# Mutational analysis of a nanobody against a *Puccinia triticina* uS10 protein

The target is the small ribosomal subunit protein uS10 domain-containing protein of *Puccinia triticina*.

Target sequence: MSYVAKGGEKDYEAGGLPPPKSHRIRITLTSKNVKALEKVCFDLVSRAKDKDLRVKGPVRLPTKRLTITTRKTPCGEGSKTWDRFEMKIHKRLIDLQSPAETVKQITSMSIEPGVEVEVTIAA

Starting nanobody, numbered sequentially along the chain: QVQLQESGGGLVQAGGSLRLSCAASGRDSIILTMGWFRQAPGKEREFVAAINLSSDNTYDADSVKGRFAISRDNAKNTVYLQMNSLKPEDTAVYYCAATGRLTIKTEPESYKYWGQGTQVTVSS

Predicted structure:
């Protein structure tokens, strides 16, 4: 009775594949709804910490204000009044050190409606 | 850089089916959403369908809902568009697109990477 041992598996010969490349990852979150924005930030940071990742943030960025000024009566005679509508867009950053695949795992969650999330590799 | 390569286009009779594939390659970018747009001659590029690669959530344009299905295989670098019950008005160049956004957007401006396109022609 004999067993056959075969060499030739390239995957492990030299101790040899480099570890998955870790990137400086920036998650940018924006929303009109501060409460939802902070929930998503908390969830993302928590998931990143559960993966033992280095996490910085969330960092508050300047709030963007959008205003629209309109006339109430475009053609009529009447008091000349204006409606002003203001919208605040809140923004947060979270920085991570992570492989790309781990980022997909962290972001596989329900995102509260109204929150936009973009993930990029930071310089 | 990310490169997107479409395949599977061609000529098919009305009522027929085609399956488009888009393979993403390259490193140093994060892709979380992939989708398909199409452009008929003389028209603007139109959203067709997209899938979030983290959650597998999908979204289809109303014009193709129930006829087209976007999916991906388990080897995370390829998405598919199954096109059934094809109509002559589905004739267009179909483009694969990708972005690092988690939320599926229907505007072309939200997508950073684009393929070269594949022609789909549906005859009467």
């Amino acid at each position: 009775m004999s067993y056959v041992a075969k060499g030739g598996e390239k995957d492990y010969e030299a101790g040899g594949l480099p570890p998955p490349k870790s990137h400086r990852i920036r998650i940018t979150l924006t929303s009109k709804n501060v409460k939802a924005l902070e929930k998503v930030c908390f969830d993302l940071v928590s998931r990143a910490k559960d993966k033992d990742l280095r996490v910085k943030g969330p960092v508050r960025l300047p709030t963007k204000r959008l205003t629209i000024t309109t006339r109430k009566t475009p053609c009529g005679e009447g008091s000349k009044t204006w409606d002003r509508f203001e919208m605040k867009i809140h923004k947060r950053l979270i920085d991570l050190q992570s492989p790309a695949e781990t980022v997909k795992q962290i972001t596989s969650m329900s995102i509260e409606p109204g929150v936009e999330v973009e993930v990029t590799i930071a310089a | 850089q990310v490169q997107l390569q479409e395949s599977g286009g061609g000529l098919v009779q009305a009522g027929g089916s085609l399956r488009l594939s888009c393979a993403a390659s390259g490193r140093d970018s994060i892709i979380l959403t992939m989708g398909w747009f199409r452009q008929a001659p003389g028209k603007e590029r139109e959203f067709v369908a997209a899938i979030n690669l983290s959650s597998d959530n999908t979204y289809d344009a109303d014009s193709v809902k129930g006829r087209f299905a976007i999916s991906r295989d388990n080897a995370k670098n390829t998405v598919y568009l199954q096109m059934n019950s094809l109509k002559p008005e589905d004739t267009a160049v179909y483009y694969c697109a990708a972005t690092g956004r988690l939320t599926i957007k229907t505007e072309p401006e939200s997508y950073k990477y684009w393929g070269q396109g594949t022609q789909v022609t549906v005859s009467s």

All structures and effects on binding described here are computed from models of the complex, not measured.

## 1. Positions 32, 100 and 102

The binder receives glycine in place of Leu32, leucine in place of Gly100 and tryptophan in place of Leu102. Originally, Leu32 rests against target Val119, Gly100 forms a backbone hydrogen bond with that valine, and Leu102 lies against target Thr107, Ile111 and Val117, pairing with the Val117 backbone. With these mutations introduced, predicted affinity falls sharply. No reliable pose emerges, so contacts cannot explain the loss.

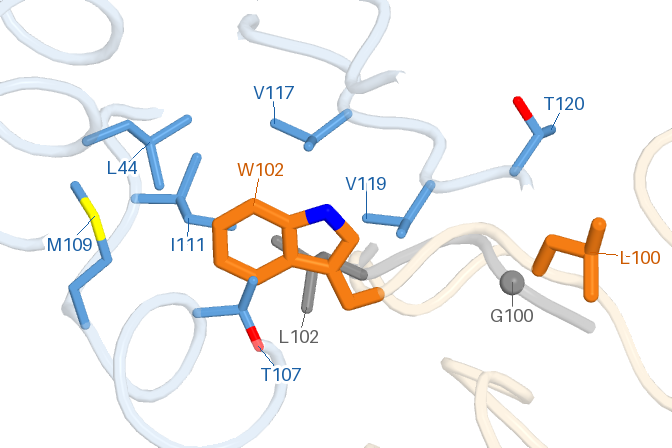
Trp102 and Leu100 near target Ile111, Val117 and Val119, with old side chains gray, new ones orange and target residues blue. Here and below, any dashes link polar atoms that lie close in one sampled model; only those that persist from model to model count as bonds in the text.

## 2. Positions 54, 101 and 102

This variant has glutamine in place of Ser54, tryptophan in place of Arg101 and aspartate in place of Leu102. Ser54 hydrogen-bonds to target Thr107, Arg101 lies against target Glu118, and Leu102 covers the patch around target Ile111. Predicted binding is down relative to the parent sequence. Trp101 spans target Glu116 to Glu118, but Gln54 loses the hydrogen bond and Asp102 leaves Thr107 and Ile111. A carboxylate probably suits this largely nonpolar patch poorly.

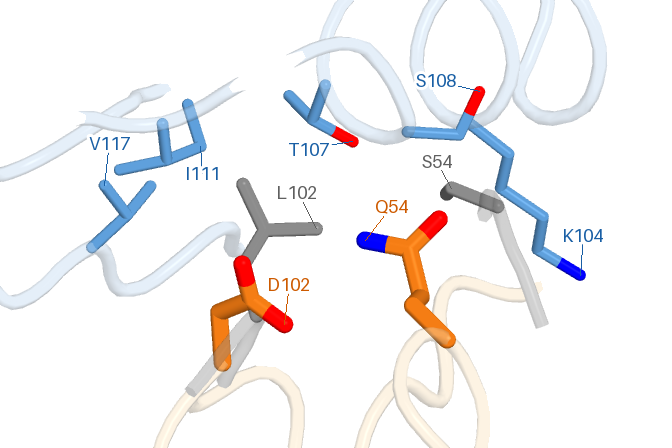
Asp102 and Gln54 with target Thr107, Ser108, Ile111 and Val117.

## 3. Positions 28 and 100

Arginine in place of Asp28 and valine in place of Gly100 alter residues that, respectively, form a salt bridge with target Lys21 and pair with target Val119. Against the parent sequence, the variant loses heavily on predicted affinity. Its placement is too uncertain to implicate either mutation.

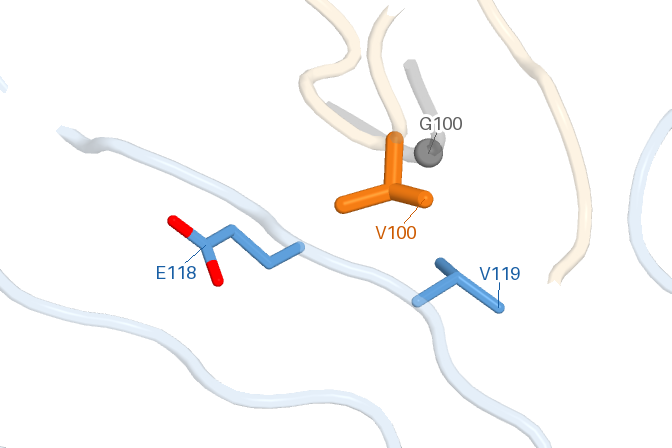
Valine in place of Gly100, beside target Glu118 and Val119.

## 4. Positions 28 and 101

Serine in place of Asp28 and lysine in place of Arg101 change the partners of target Lys21 and Glu118. So edited, the binder is expected to bind less strongly. Lys101 gains a salt bridge with Glu118, whereas Ser28 only grazes target Ile121. Losing the Lys21 charge pair may outweigh the gain.

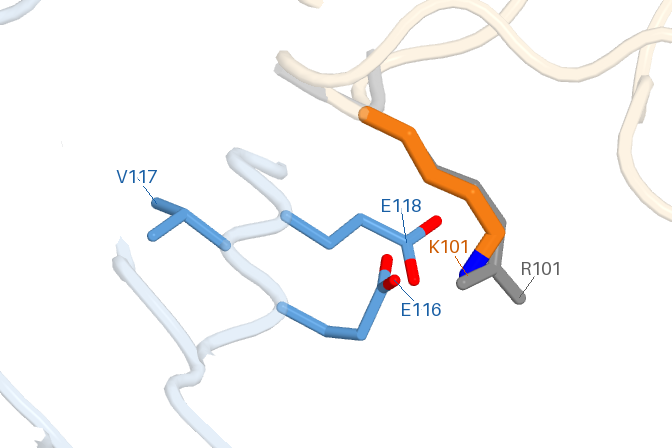
Lysine in place of Arg101, beside target Glu116 and Glu118.

## 5. Positions 100, 101 and 102

The binder's CDR3 loop takes arginine in place of Gly100, histidine in place of Arg101 and tyrosine in place of Leu102, where it runs along the target strand from Val117 to Val119. Much weaker binding is computed. There is no dependable pose to interpret, although disturbed backbone pairing is one possibility.

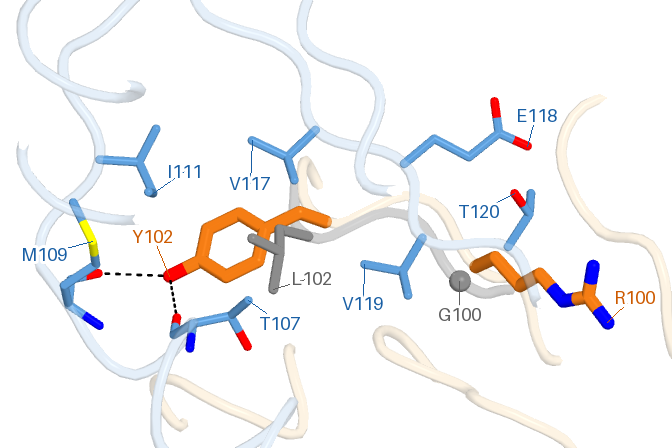
Tyr102 and Arg100 with target Ile111, Val117 and Val119.

## 6. Positions 28, 103 and 105

This variant carries glutamine in place of Asp28, arginine in place of Thr103 and histidine in place of Lys105. Asp28 and Lys105 form salt bridges with target Lys21 and Glu116, respectively, while Thr103 skims target Val115 to Val117. With these mutations introduced, predicted affinity rises, and the variant becomes the parent sequence.

Arg103 hydrogen-bonds to the target backbone at Glu112 and Val115 and forms a salt bridge with Glu116, to which His105 hydrogen-bonds. Gln28 gives up the Lys21 bridge. Arginine's reach and hydrogen-bond donors plausibly suit this acidic stretch, though its contribution is not isolated.

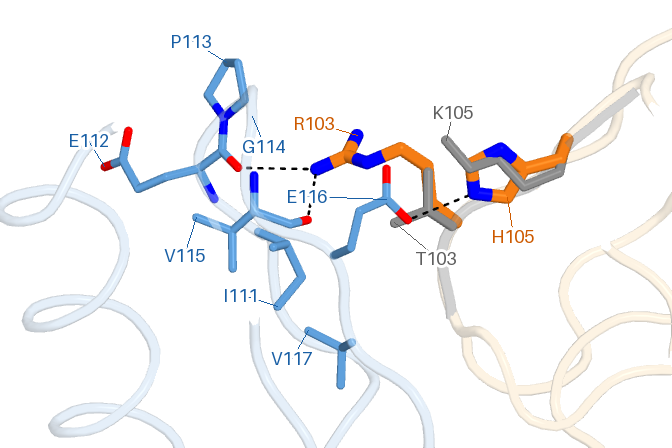
Arg103 and His105 with target Glu112, Val115 and Glu116.

## 7. Positions 100, 105 and 110

The mutations are leucine in place of Gly100, arginine in place of His105 and tyrosine in place of the binder's Ser110. Gly100 and His105 hydrogen-bond to target Val119 and Glu116, respectively; Ser110 has no lasting contact. Predicted binding is far below that of the parent sequence. Leu100 retains the backbone bond, Arg105 forms a salt bridge with Glu116 and Tyr110 stays unengaged, leaving the loss unexplained.

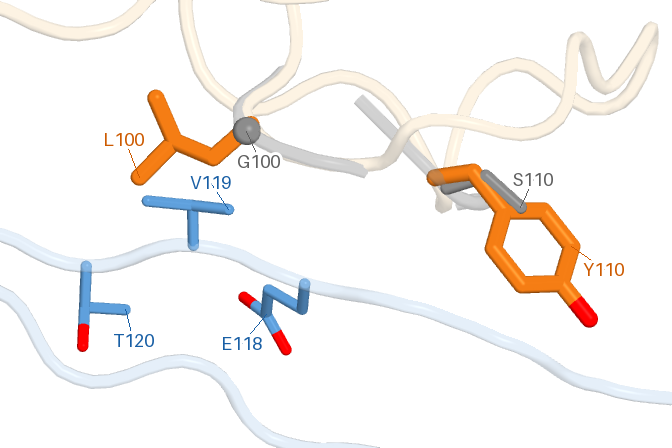
Leu100 and Tyr110, shown with target Glu118, Val119 and Thr120.

## 8. Positions 55, 105 and 110

Glutamate in place of Ser55 accompanies arginine in place of His105 and tyrosine in place of Ser110. Of these binder residues, only His105 has a stable partner, target Glu116. Against the parent sequence, the variant loses on predicted affinity. Glu55 hydrogen-bonds to the backbone of target Met109 and Arg105 pairs with Glu116; neither contact accounts for the decline.

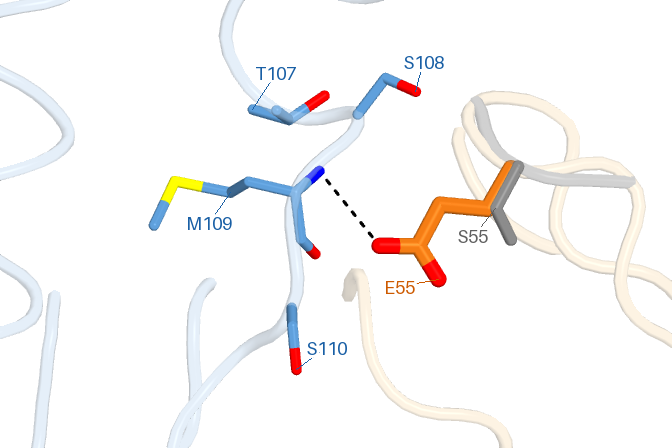
Glutamate in place of Ser55, near target Ser108 and Met109.

## 9. Positions 32, 53 and 101

The binder takes tryptophan in place of Leu32, tyrosine in place of Leu53 and leucine in place of Arg101. The original residues touch target Val119, Lys104 (faintly) and Glu118, respectively. Thus edited, it is expected to bind about as strongly, and the parent sequence is retained. Tyr53 leans on Lys104 and Leu101 on target Glu116 and Glu118, but Trp32 disengages and binder Ile30 loses target Ile25 and Val119. Gains and losses may cancel.

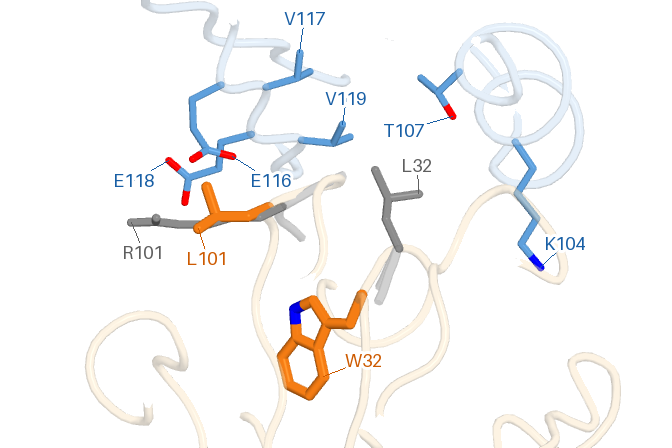
Leu101 and Trp32 with target Glu116, Glu118 and Val119.

## 10. Positions 100 and 105

Leucine in place of Gly100 and arginine in place of His105 change the hydrogen-bond partners of target Val119 and Glu116. Computed binding is much weaker, with no trustworthy pose. The tyrosine of variant 7 is therefore not needed for a large loss.

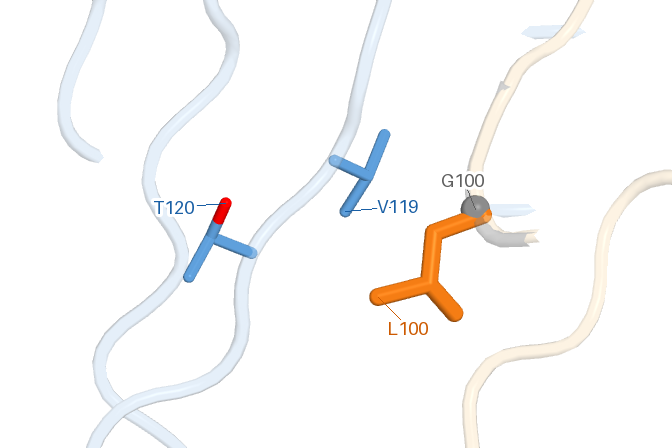
Leucine in place of Gly100, near target Val119 and Thr120.

## 11. Positions 55 and 100

Glutamate in place of Ser55, which lacks a stable contact, joins leucine in place of Gly100, which pairs with target Val119. With both introduced, predicted affinity drops steeply, and the complex is too uncertain to interpret. Leu100 is common to variants 7, 10 and 11, suggesting that this parent sequence accommodates it poorly.

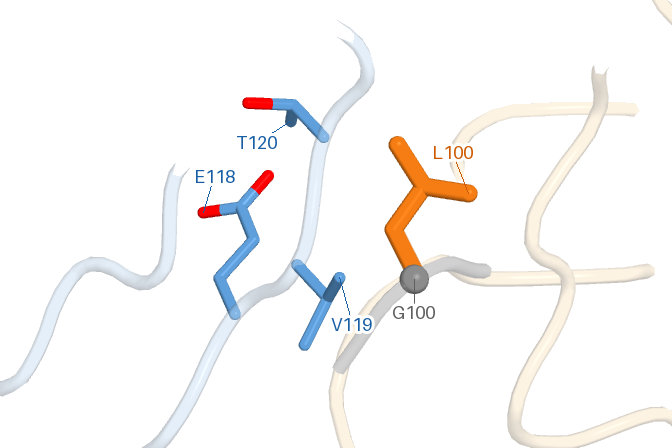
Leucine in place of Gly100, with target Glu118 to Thr120.

## 12. Positions 29, 100 and 103

This variant has tyrosine in place of Ser29, leucine in place of Gly100 and lysine in place of Arg103. On the target, Ser29 brushes Ile121, Gly100 pairs with Val119, and Arg103 holds Glu112, Val115 and Glu116. Predicted binding is sharply down from the parent sequence. Tyr29 meets target His23, Ala100 and Ile121, and Leu100 keeps the backbone bond, but Lys103 retains only Val115. Lysine probably cannot reproduce arginine's network, although Leu100 confounds the comparison.

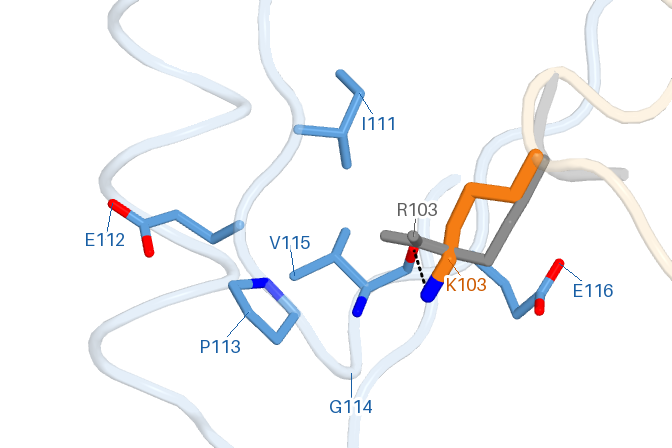
Lysine in place of Arg103, beside target Glu112, Val115 and Glu116.

## 13. Positions 29 and 30

CDR1 receives alanine in place of Ser29, which grazes target Ile121, and threonine in place of Ile30, which contacts target Ile25, Ala100, Val119 and Ile121. The variant wins on predicted affinity and replaces the parent sequence.

Ala29 settles against target His23 and Ala100, and Thr30 against target Thr120 and Ile121. Binder Leu53 and Ser54 also gain contacts with target Lys104. The smaller side chains may let the loops seat differently, but their effects cannot be separated.

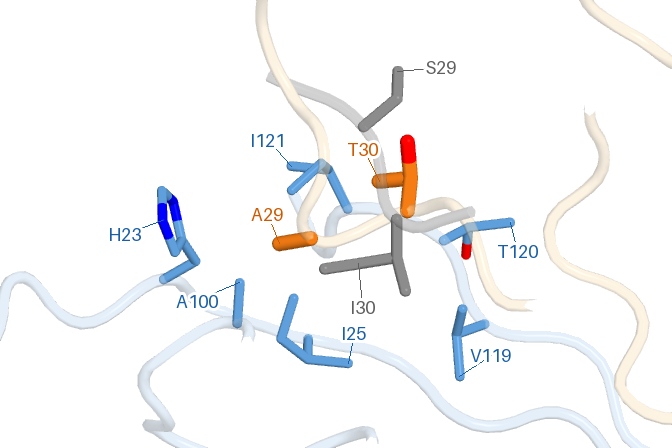
Thr30 and Ala29 with target His23, Ala100, Thr120 and Ile121.

## 14. Positions 101, 102 and 103

The mutations are leucine in place of Arg101, tyrosine in place of Leu102 and proline in place of Arg103. Their current target partners are, respectively, Glu118, the Thr107–Ile111–Val117 patch and the Val115 backbone. So modified, the binder is expected to bind far less strongly. Leu101 still meets Glu118, but Tyr102 keeps only Ile111 and the Val117 backbone bond, and Pro103 merely rests on target Glu116. Poorer packing and proline's inability to donate hydrogen bonds are likely contributors.

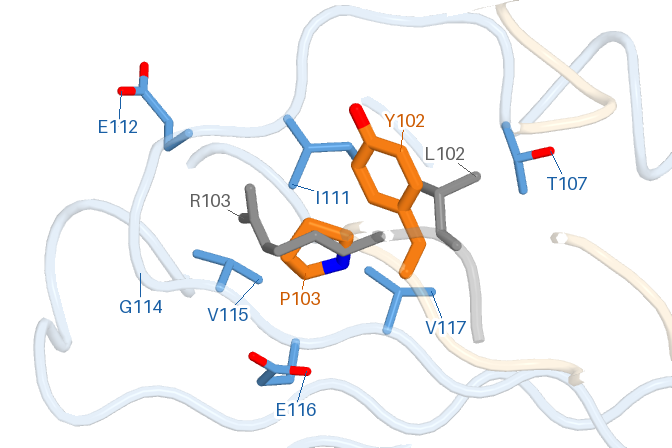
Tyr102 and Pro103 with target Ile111, Val115, Glu116 and Val117.

## 15. Positions 30, 100 and 105

Isoleucine in place of Thr30 is combined with leucine in place of Gly100 and arginine in place of His105. Thr30 touches target Thr120 and Ile121, while the others bond to target Val119 and Glu116. Much weaker binding is computed. Ile30 regains its nonpolar contacts, Leu100 meets target Glu118 and Arg105 pairs with Glu116, but binder Ala29 and Leu53 lose their packing. The arrangement gained in variant 13 appears to be undone.

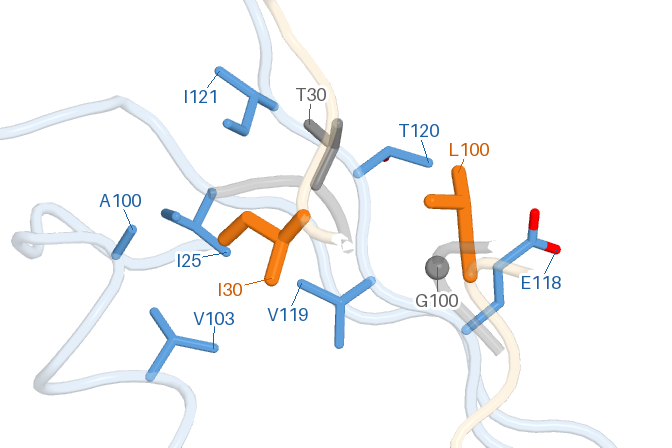
Ile30 and Leu100 with target Ile25, Glu118, Val119 and Ile121.

## 16. Positions 30, 55 and 100

Isoleucine in place of Thr30 and leucine in place of Gly100 now accompany glutamate in place of Ser55. Thr30 lies against target Thr120 and Ile121, Gly100 pairs with target Val119, and Ser55 has no regular partner. With these mutations introduced, predicted affinity rises, giving a new parent sequence.

The pose shifts. Glu55 forms a salt bridge with target Lys104, while Ile30 bonds to that lysine through its backbone and contacts target His23, Ala100 and Ile121. Leu100 keeps the backbone pairing and lies across target Glu118 and Thr120. Binder Arg27 and Gln28 gain contacts as Ala29 and Leu32 lose theirs.

This sequence differs from variant 11 only by Ala29, and from variant 15 only at positions 55 and 105. The benefit thus seems to depend on the combination, perhaps because it supports a pose that accommodates leucine.

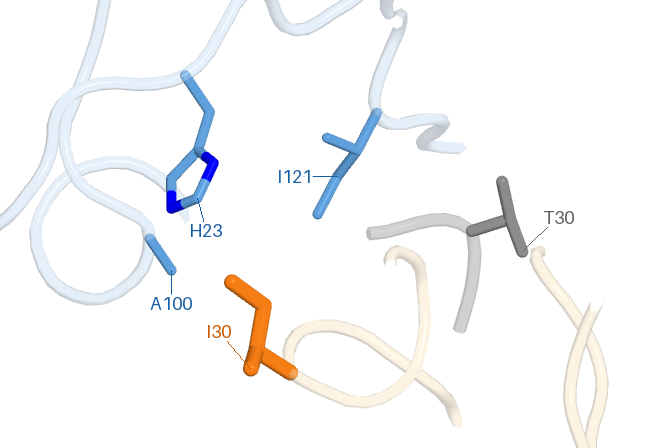
Isoleucine in place of Thr30 near target His23, Ala100 and Ile121, with the old binder superimposed on the new pose.

## 17. Positions 31, 100 and 103

The binder takes leucine in place of Ile31, threonine in place of Leu100 and glutamate in place of Arg103. Ile31 contacts target Ala100, Val103, Val119 and Ile121; Leu100 spans target Glu118 to Thr120; Arg103 bonds to the target backbone at Ile111, Glu112 and Val115. Predicted binding is far down relative to the parent sequence. In a shifted pose, Leu31 only brushes target Lys104, Thr100 hydrogen-bonds to Glu118, and Glu103 sits near target Glu116. Lost nonpolar packing and charge repulsion probably both contribute.

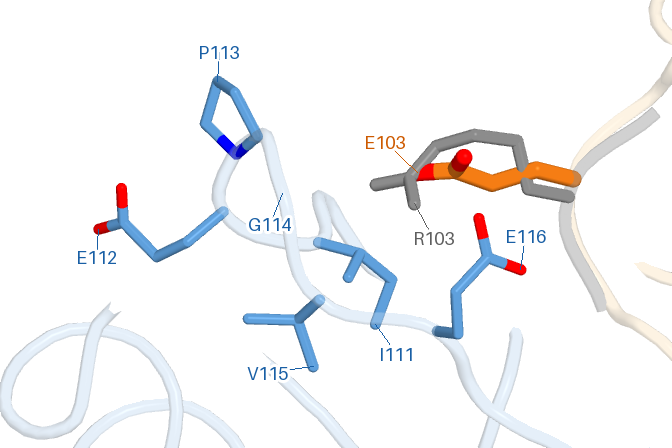
Glutamate in place of Arg103, beside target Glu112, Val115 and Glu116.

## The resulting design and the preferences of the target

Variant 16 is the best design, with predicted binding far stronger than at the start. It carries Gln28, Ala29, Glu55, Leu100, Arg103 and His105, with the original Ile30 restored.

Final sequence: QVQLQESGGGLVQAGGSLRLSCAASGRQAIILTMGWFRQAPGKEREFVAAINLSEDNTYDADSVKGRFAISRDNAKNTVYLQMNSLKPEDTAVYYCAATLRLRIHTEPESYKYWGQGTQVTVSS

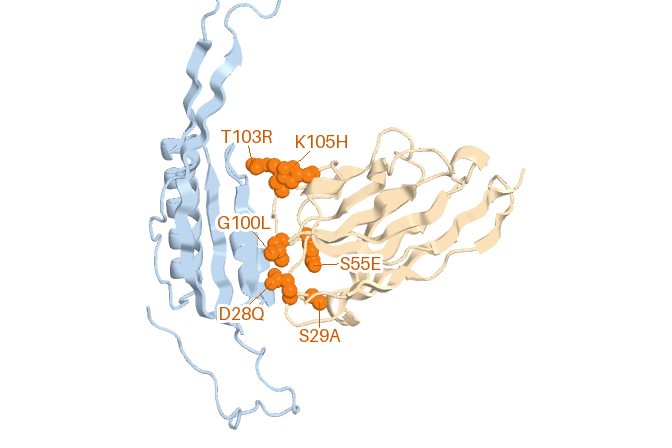
The final complex, with the target pale blue, the binder pale orange and side chains that differ from the start as orange spheres.

The predictions favor a CDR3 whose backbone, at positions 100 and 102, pairs with target Val119 and Val117. Leucine at 102 suits the Thr107–Ile111–Val117 patch. Around it, basic or hydrogen-bonding side chains complement an acidic surface: Arg101 pairs with target Glu116 and Glu118, Arg103 holds the neighboring loop backbone, and His105 bonds to Glu116.

In CDR1, the models favor nonpolar Ile30 and Ile31 against the surface around target Ala100 and Ile121, with Arg27 and Gln28 bonding to the strand's backbone. In CDR2, Ser54 lies against the target near Thr107 and Glu55 complements target Lys104. Leucine at binder position 100 is favored only alongside Ala29, Ile30, Glu55 and His105; every other variant replacing Gly100 fares much worse.

The predictions argue against aspartate or aromatic residues at binder position 102, lysine, proline or glutamate at 103, and arginine at 105, although each is tested only together with other mutations.